# Tuning a minibinder against a Verrucomicrobiota phosphoesterase

The target is a phosphoesterase from Verrucomicrobiota, possibly a single domain of it: MSEHGIAVISDTHGKVPNRLLDHIASAEEIWHLGDVTRPDILIPIQNLGRPLFVVQGNCDPYGAWPKTRTLERNGFTFHLQHLPPHGFLPGVTAILYGHLHQPLDDDCQGTRALNPGAVTGPRNGSSSSFAWLRFPKPNQWSWEVEAI

The starting binder is: QIPGPSFWKDDGDRPRPGPRAELEAYAARLEAAIEREDRRGVPEQDRFIYAAFRREYEAVRQYLAENQ

The two are predicted to dock like this:
């Protein structure tokens, strides 16, 4: 049973509801795509004791986080950024981004672009959400948005 | 836009600091987190988080000292 996954969250905007913590408690890693905003909201996530990666959003304190990160897991390469992608990015499996506060799964000129939605302030009729990034088999990955 | 310390911006349209008691509680949470990281050592992957806690803590403490 592939219960071990990476929880991909974004746009917390100063809030981490207890329900989010319950949803991600089993995660092997947590990836935060920016707009934290208040850094102390990361403390309860950090207390889960799992690796936590954060990229810089437009509402974050100046210079708090790297603007992008490229992470490789199970032979697949993910490029993390806060703002929407605007072009093909060679050598990556997908670009993960936030900012728009809704879950999206799109093609950006030949590169898959995935948004987990927002923890706080969902838009366009969406629910608050995050995504599971999983690797069910050696040559497979999956992306599943989960409502909070 | 270049955002300042987060306690000056709280998702609202008009950034401003909250009540003094809330800022003191915020500083205490940051201080506790910093002290925990100092005791256990800061893993490389957490260096950015630790630096953000310290910058925010210093900013809140400076504000409180200047606005008694």
């Amino acid at each position: 049973m592939s219960e071990h996954g990476i929880a991909v969250i974004s746009d917390t905007h100063g809030k981490v509801p207890n329900r989010l913590l319950d949803h991600i408690a089993s995660a092997e890693e947590i990836w935060h795509l920016g707009d934290v905003t208040r850094p102390d909201i990361l403390i309860p996530i950090q207390n889960l004791g799992r690796p936590l990666f954060v990229v810089q959003g437009n509402c974050d304190p100046y210079g708090a986080w790297p603007k992008t990160r490229t992470l490789e897991r199970n032979g697949f390469t993910f490029h993390l950024q806060h703002l929407p992608p605007h072009g093909f990015l060679p050598g990556v499996t997908a670009i993960l981004y936030g900012h728009l506060h809704q879950p999206l799964d799109d093609d950006c000129q030949g590169t898959r672009a995935l948004n987990p939605g927002a923890v706080t302030g969902p838009r366009n009729g969406s629910s608050s959400s995050f995504a599971w990034l999983r690797f069910p088999k050696p040559n497979q990955w999956s992306w599943e948005v989960e409502a909070i | 836009q270049i955002p300042g310390p987060s306690f000056w911006k709280d998702d609202g349209d008009r950034p401003r600091p909250g009540p003094r008691a809330e800022l003191e509680a915020y500083a205490a949470r940051l201080e506790a987190a910093i002290e925990r990281e100092d005791r256990r050592g800061v893993p490389e992957q957490d260096r950015f988080i630790y630096a953000a806690f310290r910058r925010e803590y210093e900013a809140v403490r400076q504000y409180l000292a200047e606005n008694q």

Every structure and outcome here is computed, so each verdict reflects a prediction and not an experiment.

## The binder's helices and target Pro39, Asp40 and Ile43

The first variant is p.Ser6Thr/p.Phe53Glu. In the binder, loop residue Ser6 rests on target Pro61, and Phe53 in helix 2 covers target Pro39 and Ile43. If both mutations are applied, binding is predicted to go down. No reliable complex emerges; a charge probably suits this nonpolar patch poorly, though either mutation could be responsible. The parent sequence, meaning the best design so far, stays unchanged until a variant beats it.

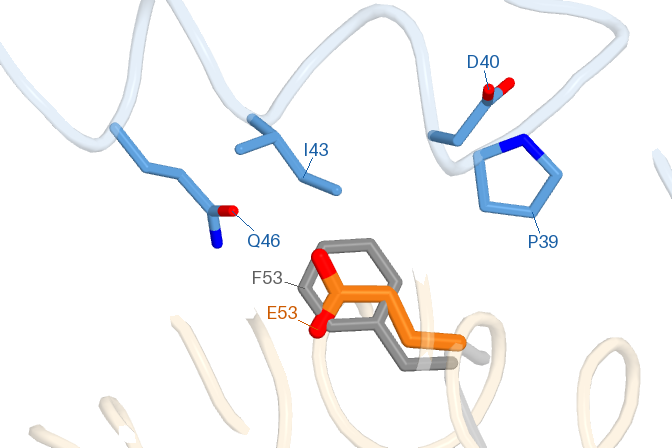
Binder p.Phe53Glu with target Pro39, Asp40, Ile43 and Gln46, showing the old side chain in gray, the new in orange and target residues in blue. The close-ups each come from a single predicted structure, whose polar contacts are dashed; the text counts only contacts that most of the models share.

Next, p.Phe53Tyr alone adds a hydroxyl to the ring over target Pro39 and Ile43. For this variant, the predicted strength of binding shrinks. The binder's placement becomes uncertain, perhaps because burying even one polar group here is costly.

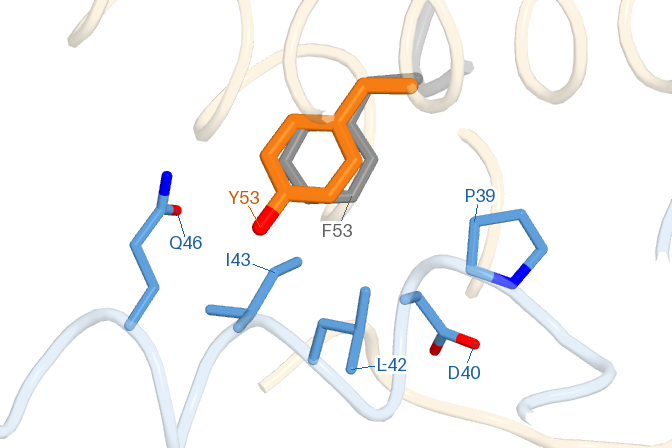
Binder p.Phe53Tyr, overlaid on the parent's pose, with target Pro39, Leu42 and Ile43.

In p.Leu30Ala/p.Asp46Ser, the binder trades a helix 1 leucine lying against target Asp40 and a loop aspartate grazing target Gln46 and Leu52. The prediction is impaired binding. There is no dependable structure to inspect, but alanine may leave a gap where leucine fits.

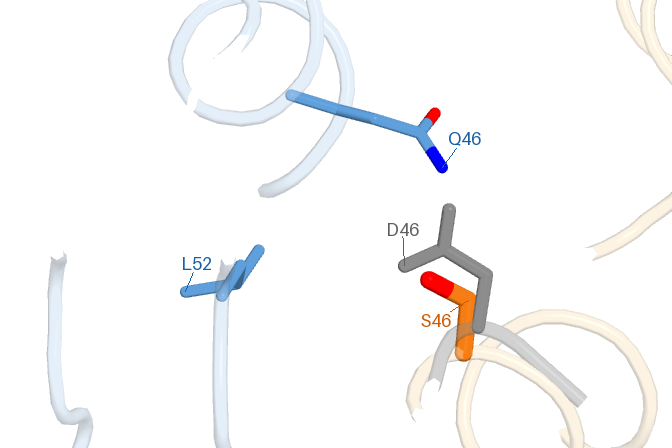
Binder p.Asp46Ser, overlaid on the parent's pose, with target Gln46 and Leu52.

The variant p.Asp11Pro/p.Phe53Tyr changes a loop residue that brushes target His13, along with the ring over target Pro39 and Ile43. With these applied, binding is expected to fall. The complex is unresolved, and since the tyrosine hurts by itself, the proline's effect is unknown.

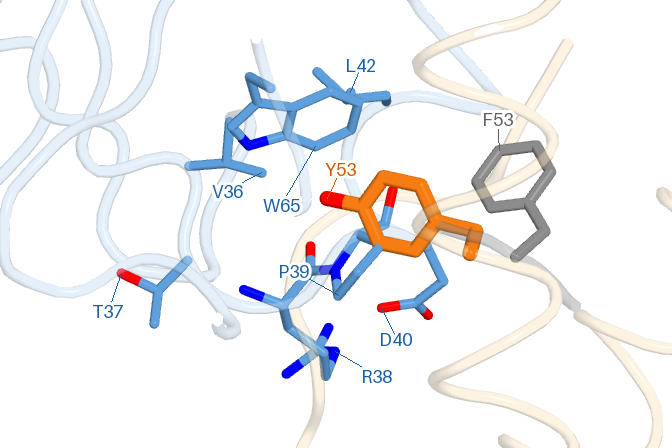
Binder p.Phe53Tyr, overlaid on the parent's pose, with target Pro39, Leu42 and Trp65.

Now take p.Arg29His/p.Ala52Arg. Binder Arg29 forms a salt bridge with target Asp40 while close to the like-charged target Arg38, and binder Ala52 nestles against target Pro39 and Trp65. For this pair, computed binding weakens. No trustworthy arrangement is found. The shorter, mostly neutral histidine could forfeit the bridge, and arginine could overfill alanine's space.

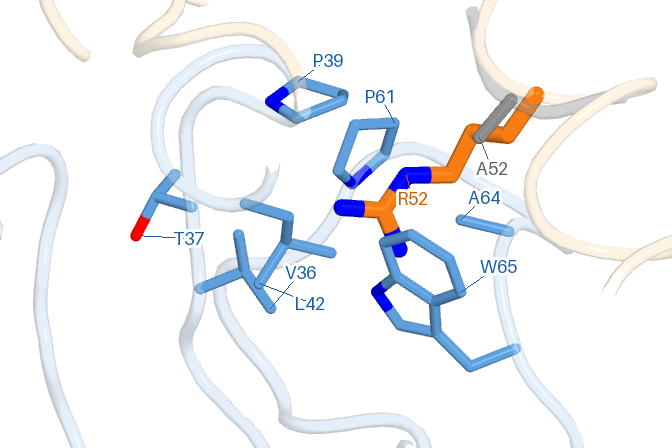
Binder p.Ala52Arg, overlaid on the parent's pose, with target Pro39, Ala64 and Trp65.

## Around the target's Pro61 to Trp65 loop

With p.Ser6Asp/p.Arg36Tyr, the binder replaces the serine on target Pro61 and a helix 1 arginine hydrogen-bonded to target Asn47. The model reports impaired binding. The new contacts cannot be read reliably, leaving the cause open.

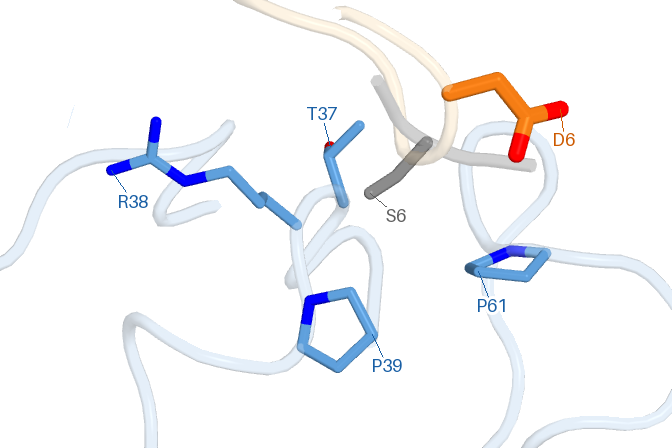
Binder p.Ser6Asp with target Thr37, Arg38, Pro39 and Pro61.

The single mutation p.Ala52Trp replaces the methyl group that meets target Pro39 and Trp65. If it is applied, predicted binding drops. The binder finds no convincing position, which suggests that this spot has too little room for an indole ring.

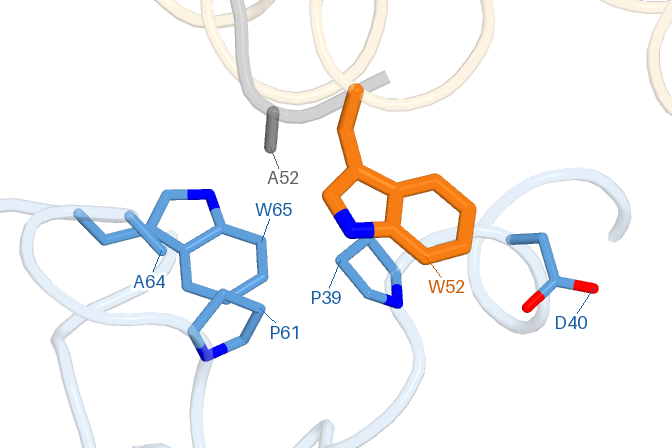
Binder p.Ala52Trp with target Pro39, Pro61, Ala64 and Trp65.

Near the binder's N-terminus, p.Ile2Met changes a residue with no lasting target contact. For this variant, predicted binding persists at about the same strength. Met2 skims target Tyr62, while binder Ala52 loses touch with target Pro39. So light a contact from a loop probably adds little, and the mutation is not kept.

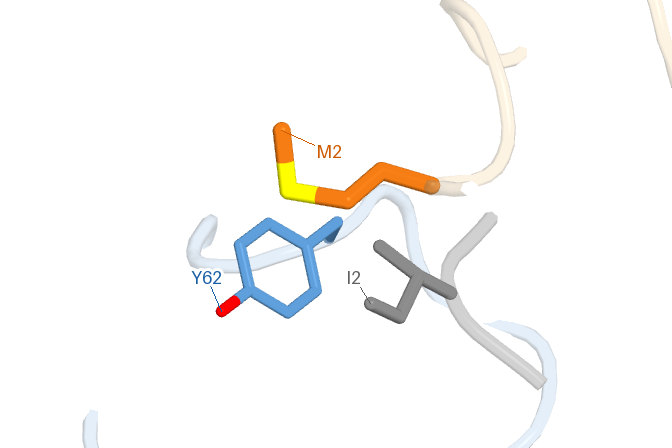
Binder p.Ile2Met with target Tyr62, the parent overlaid on the new pose.

In helix 2, p.Arg55Phe replaces an arginine that only just reaches target Gly63 and Ala64. The computed result is poorer binding. No clear complex is available to explain it, though a flexible, charged side chain may suit this edge better than a hydrophobic ring.

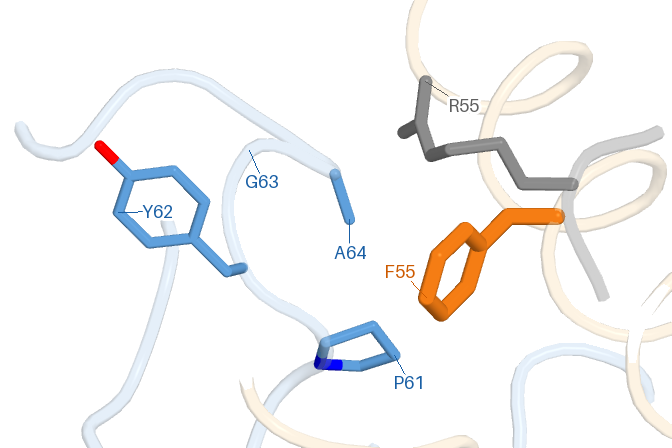
Binder p.Arg55Phe with target Pro61, Tyr62, Gly63 and Ala64.

## Helix 1 along the target helix

The variant p.Leu30His/p.Arg36Glu alters the leucine against target Asp40 and the arginine bonded to target Asn47. If both change, modelled binding goes down. The geometry is uncertain; the loss of leucine's nonpolar surface, the charge reversal, or both may be at fault.

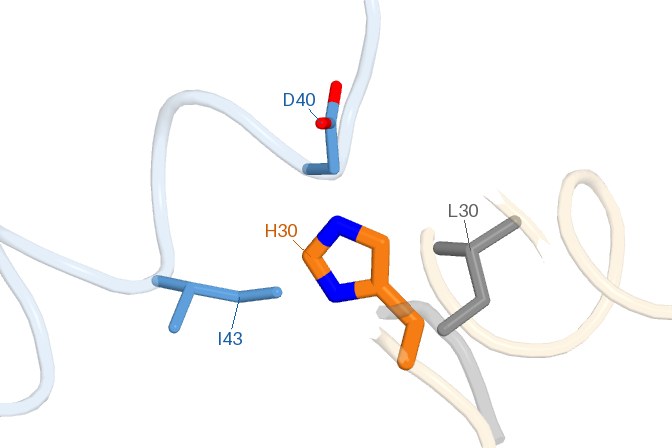
Binder p.Leu30His, overlaid on the parent's pose, with target Asp40 and Ile43.

Further along helix 1, p.Glu37Met replaces a glutamate hydrogen-bonded to target Gln46. For this variant, the predicted strength of binding grows greatly. Met37 lies against that same glutamine, and binder Pro3 gains contact with target Tyr62. Methionine plausibly covers the glutamine without the cost of stripping water from a charge, a reminder that a polar residue need not have a polar partner. This variant becomes the parent sequence.

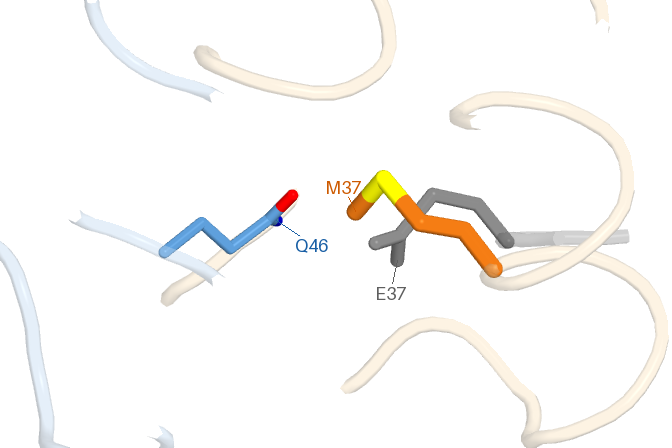
Binder p.Glu37Met with target Gln46.

Next comes p.Tyr26Leu/p.Arg36Asn. Binder Tyr26 leans on target Arg38 and Asp40, while binder Arg36 now only grazes target Ile43 and Asn47. The prediction is improved binding. Leu26 touches only target Asp40, and Asn36 has no steady partner. Binder Glu56 gains a hydrogen bond to the backbone of target Asp40, despite the nearness of their negative charges. The smaller side chains may let the helices settle closer, though neither can be credited alone. Both join the parent sequence.

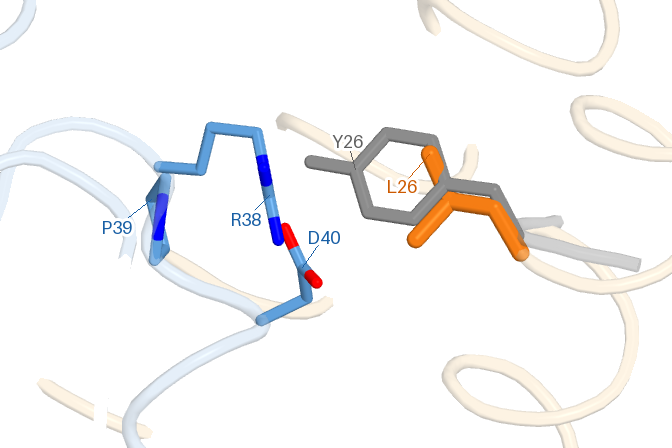
Binder p.Tyr26Leu with target Arg38, Pro39 and Asp40.

## The connecting loop and helix 2

In p.Phe48Asp/p.Phe53Tyr, two rings of helix 2 change: Phe48 rests on target Trp65 and Pro66, and Phe53 now spans target Pro39, Leu42, Ile43 and Gln46. With both mutations applied, binding is predicted to fall sharply. The binder shifts, Asp48 forming a salt bridge with target Arg69 and Tyr53 a hydrogen bond to the backbone of target Leu52. Meanwhile, binder Arg29 loses its bridge to target Asp40, and binder Glu56 leaves target Pro39. Given its earlier result alone, tyrosine is the likelier culprit: new polar bonds apparently cannot replace the hydrophobic fit.

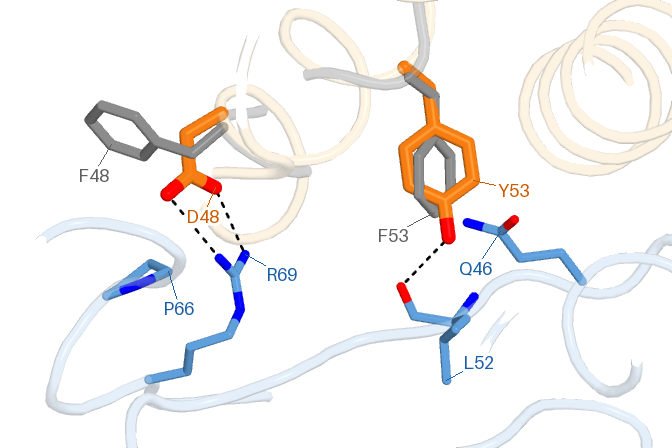
Binder p.Phe48Asp/p.Phe53Tyr with target Gln46, Leu52, Pro66 and Arg69, the parent overlaid on the new pose.

The variant p.Arg40Asn/p.Asp46His changes a helix 1 arginine with no stable target contact and the loop aspartate, now hydrogen-bonded to target Gln46. For this pair, computed binding strength shrinks. In a shifted complex, Asn40 remains unengaged, while His46 keeps the hydrogen bond and also meets target Leu52, bonding to its backbone. These added contacts do not explain the decline.

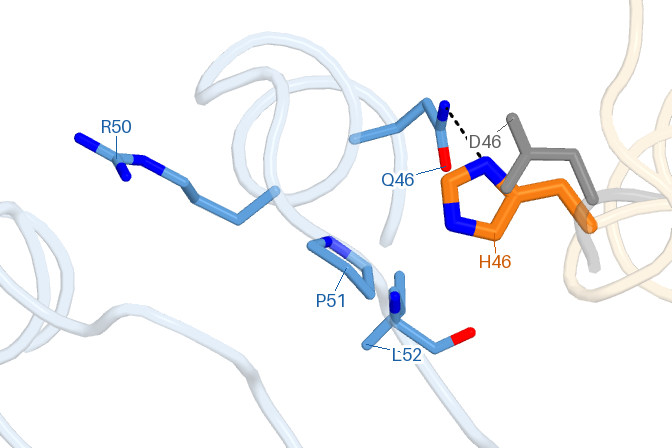
Binder p.Asp46His with target Gln46, Arg50, Pro51 and Leu52.

In p.Asp46His/p.Phe48Asp, the binder replaces the aspartate bonded to target Gln46 and the ring on target Trp65 and Pro66. The model reports improved binding. The binder shifts, with His46 against target Pro51 and hydrogen-bonded to the backbone of target Leu52. Asp48 contacts target Trp65 and forms a salt bridge with target Arg69. The two may stabilize the new position together. Each appears earlier in a losing pair, so a poor pair does not condemn both its members. Both enter the parent sequence.

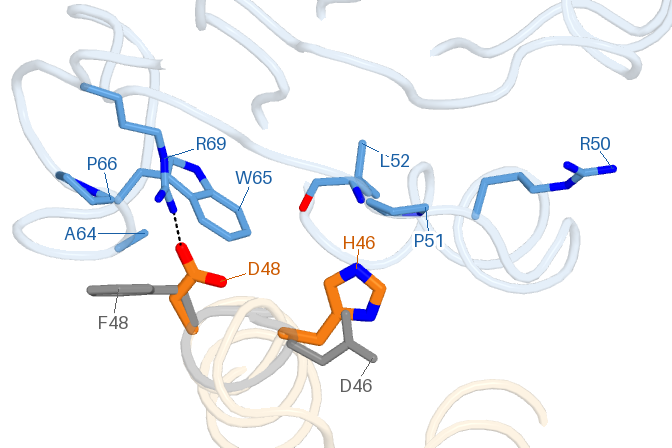
Binder p.Asp46His/p.Phe48Asp with target Pro51, Leu52, Trp65 and Arg69.

Next, p.Asp48Trp/p.Ile49Leu changes the aspartate at target Trp65 and Arg69, and the isoleucine against target Leu52 and Trp65. If these are applied, expected binding goes down. The binder moves: Trp48 spreads over target Ala64, Trp65 and Pro66, Leu49 adds target Leu42 and Gln46, and binder His46 slides from target Pro51 onto Leu52. Broader contact may not repay the lost salt bridge, although leucine could also contribute.

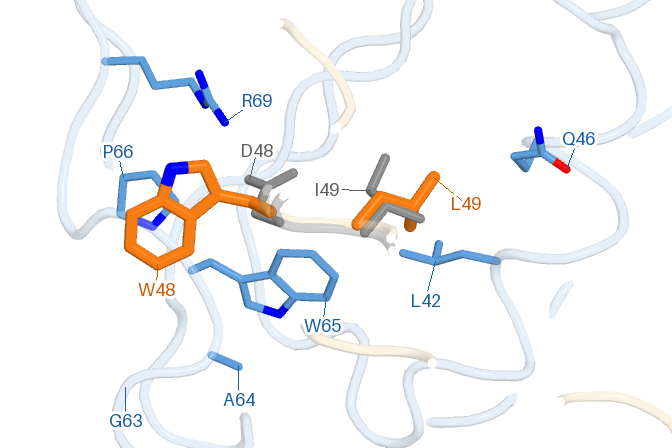
Binder p.Asp48Trp/p.Ile49Leu with target Leu42, Gln46, Trp65, Pro66 and Arg69.

The variant p.Leu26Tyr/p.His46Lys replaces the leucine on target Asp40 and the histidine at target Pro51 and Leu52. For this pair, predicted binding weakens greatly. Tyr26 regains target Arg38, Lys46 merely lies against target Gln46, and binder Glu56 loses its contacts with target Asp40. Two hydrogen bonds to the target's backbone disappear, a likely cost, but the mutations' shares cannot be separated.

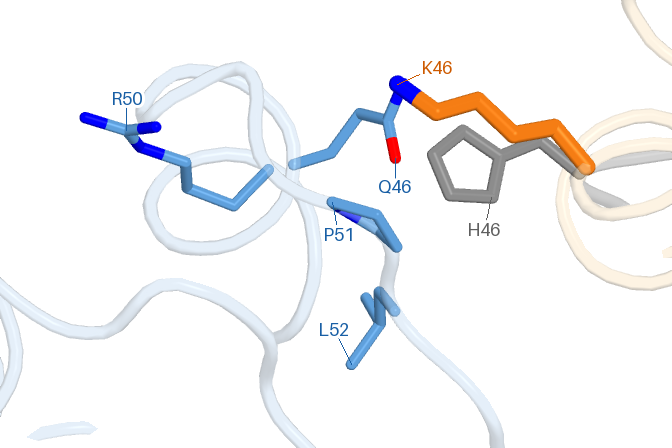
Binder p.His46Lys with target Gln46, Arg50, Pro51 and Leu52.

In p.Asp48Val/p.Ala52Met, the binder swaps the aspartate bridging to target Arg69 and the alanine against target Pro39 and Trp65. The prediction is severely impaired binding. Val48 touches target Trp65 but cannot form the bridge, and Met52 also reaches target Ala64. Binder His46 switches its backbone partner from target Leu52 to Arg50, and binder Glu56 loses its bond to target Asp40. Lost charge pairing and crowding at position 52 may both matter.

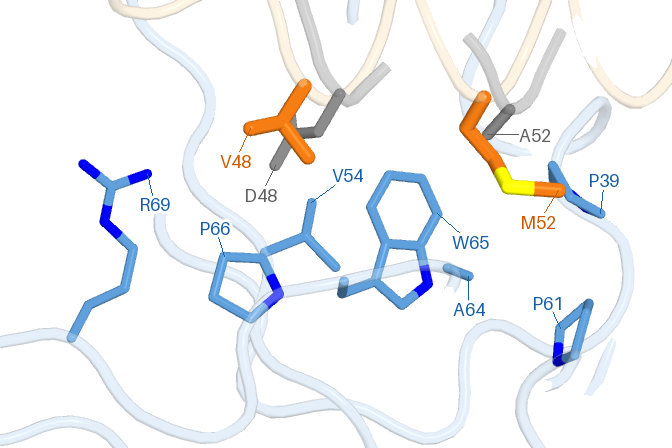
Binder p.Asp48Val/p.Ala52Met with target Pro39, Ala64, Trp65 and Arg69.

## The whole interface

The best design, predicted to bind far better than the start, carries p.Tyr26Leu/p.Arg36Asn/p.Glu37Met/p.Asp46His/p.Phe48Asp: QIPGPSFWKDDGDRPRPGPRAELEALAARLEAAIENMDRRGVPEQHRDIYAAFRREYEAVRQYLAENQ

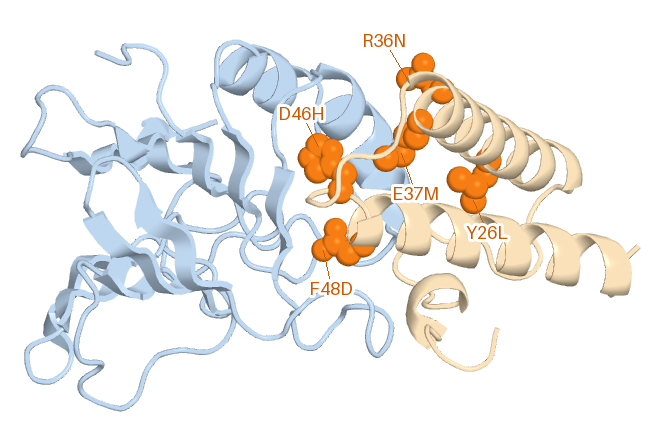
The final complex, with the target pale blue, the binder pale orange and side chains that differ from the start as orange spheres.

The predictions favor a nonpolar center on binder helix 2: Phe53 over target Pro39, Leu42 and Ile43, a small Ala52 against target Pro39 and Trp65, and Ile49 at target Leu52 and Trp65. On helix 1, they favor nonpolar Leu26, Leu30 and Ala33 along target Asp40 and Ile43, and Met37 on target Gln46, the only gain traced to a single mutation.

Around that center, they favor well-placed polar groups: binder Arg29 and Asp48 pairing with target Asp40 and Arg69, and binder His46 and Glu56 bonding to the target's backbone. They disfavor added polarity at binder position 53, bulk at 52 and phenylalanine at 55. Replacing Leu30, His46 or Asp48 also looks costly, though that evidence comes only from paired mutations.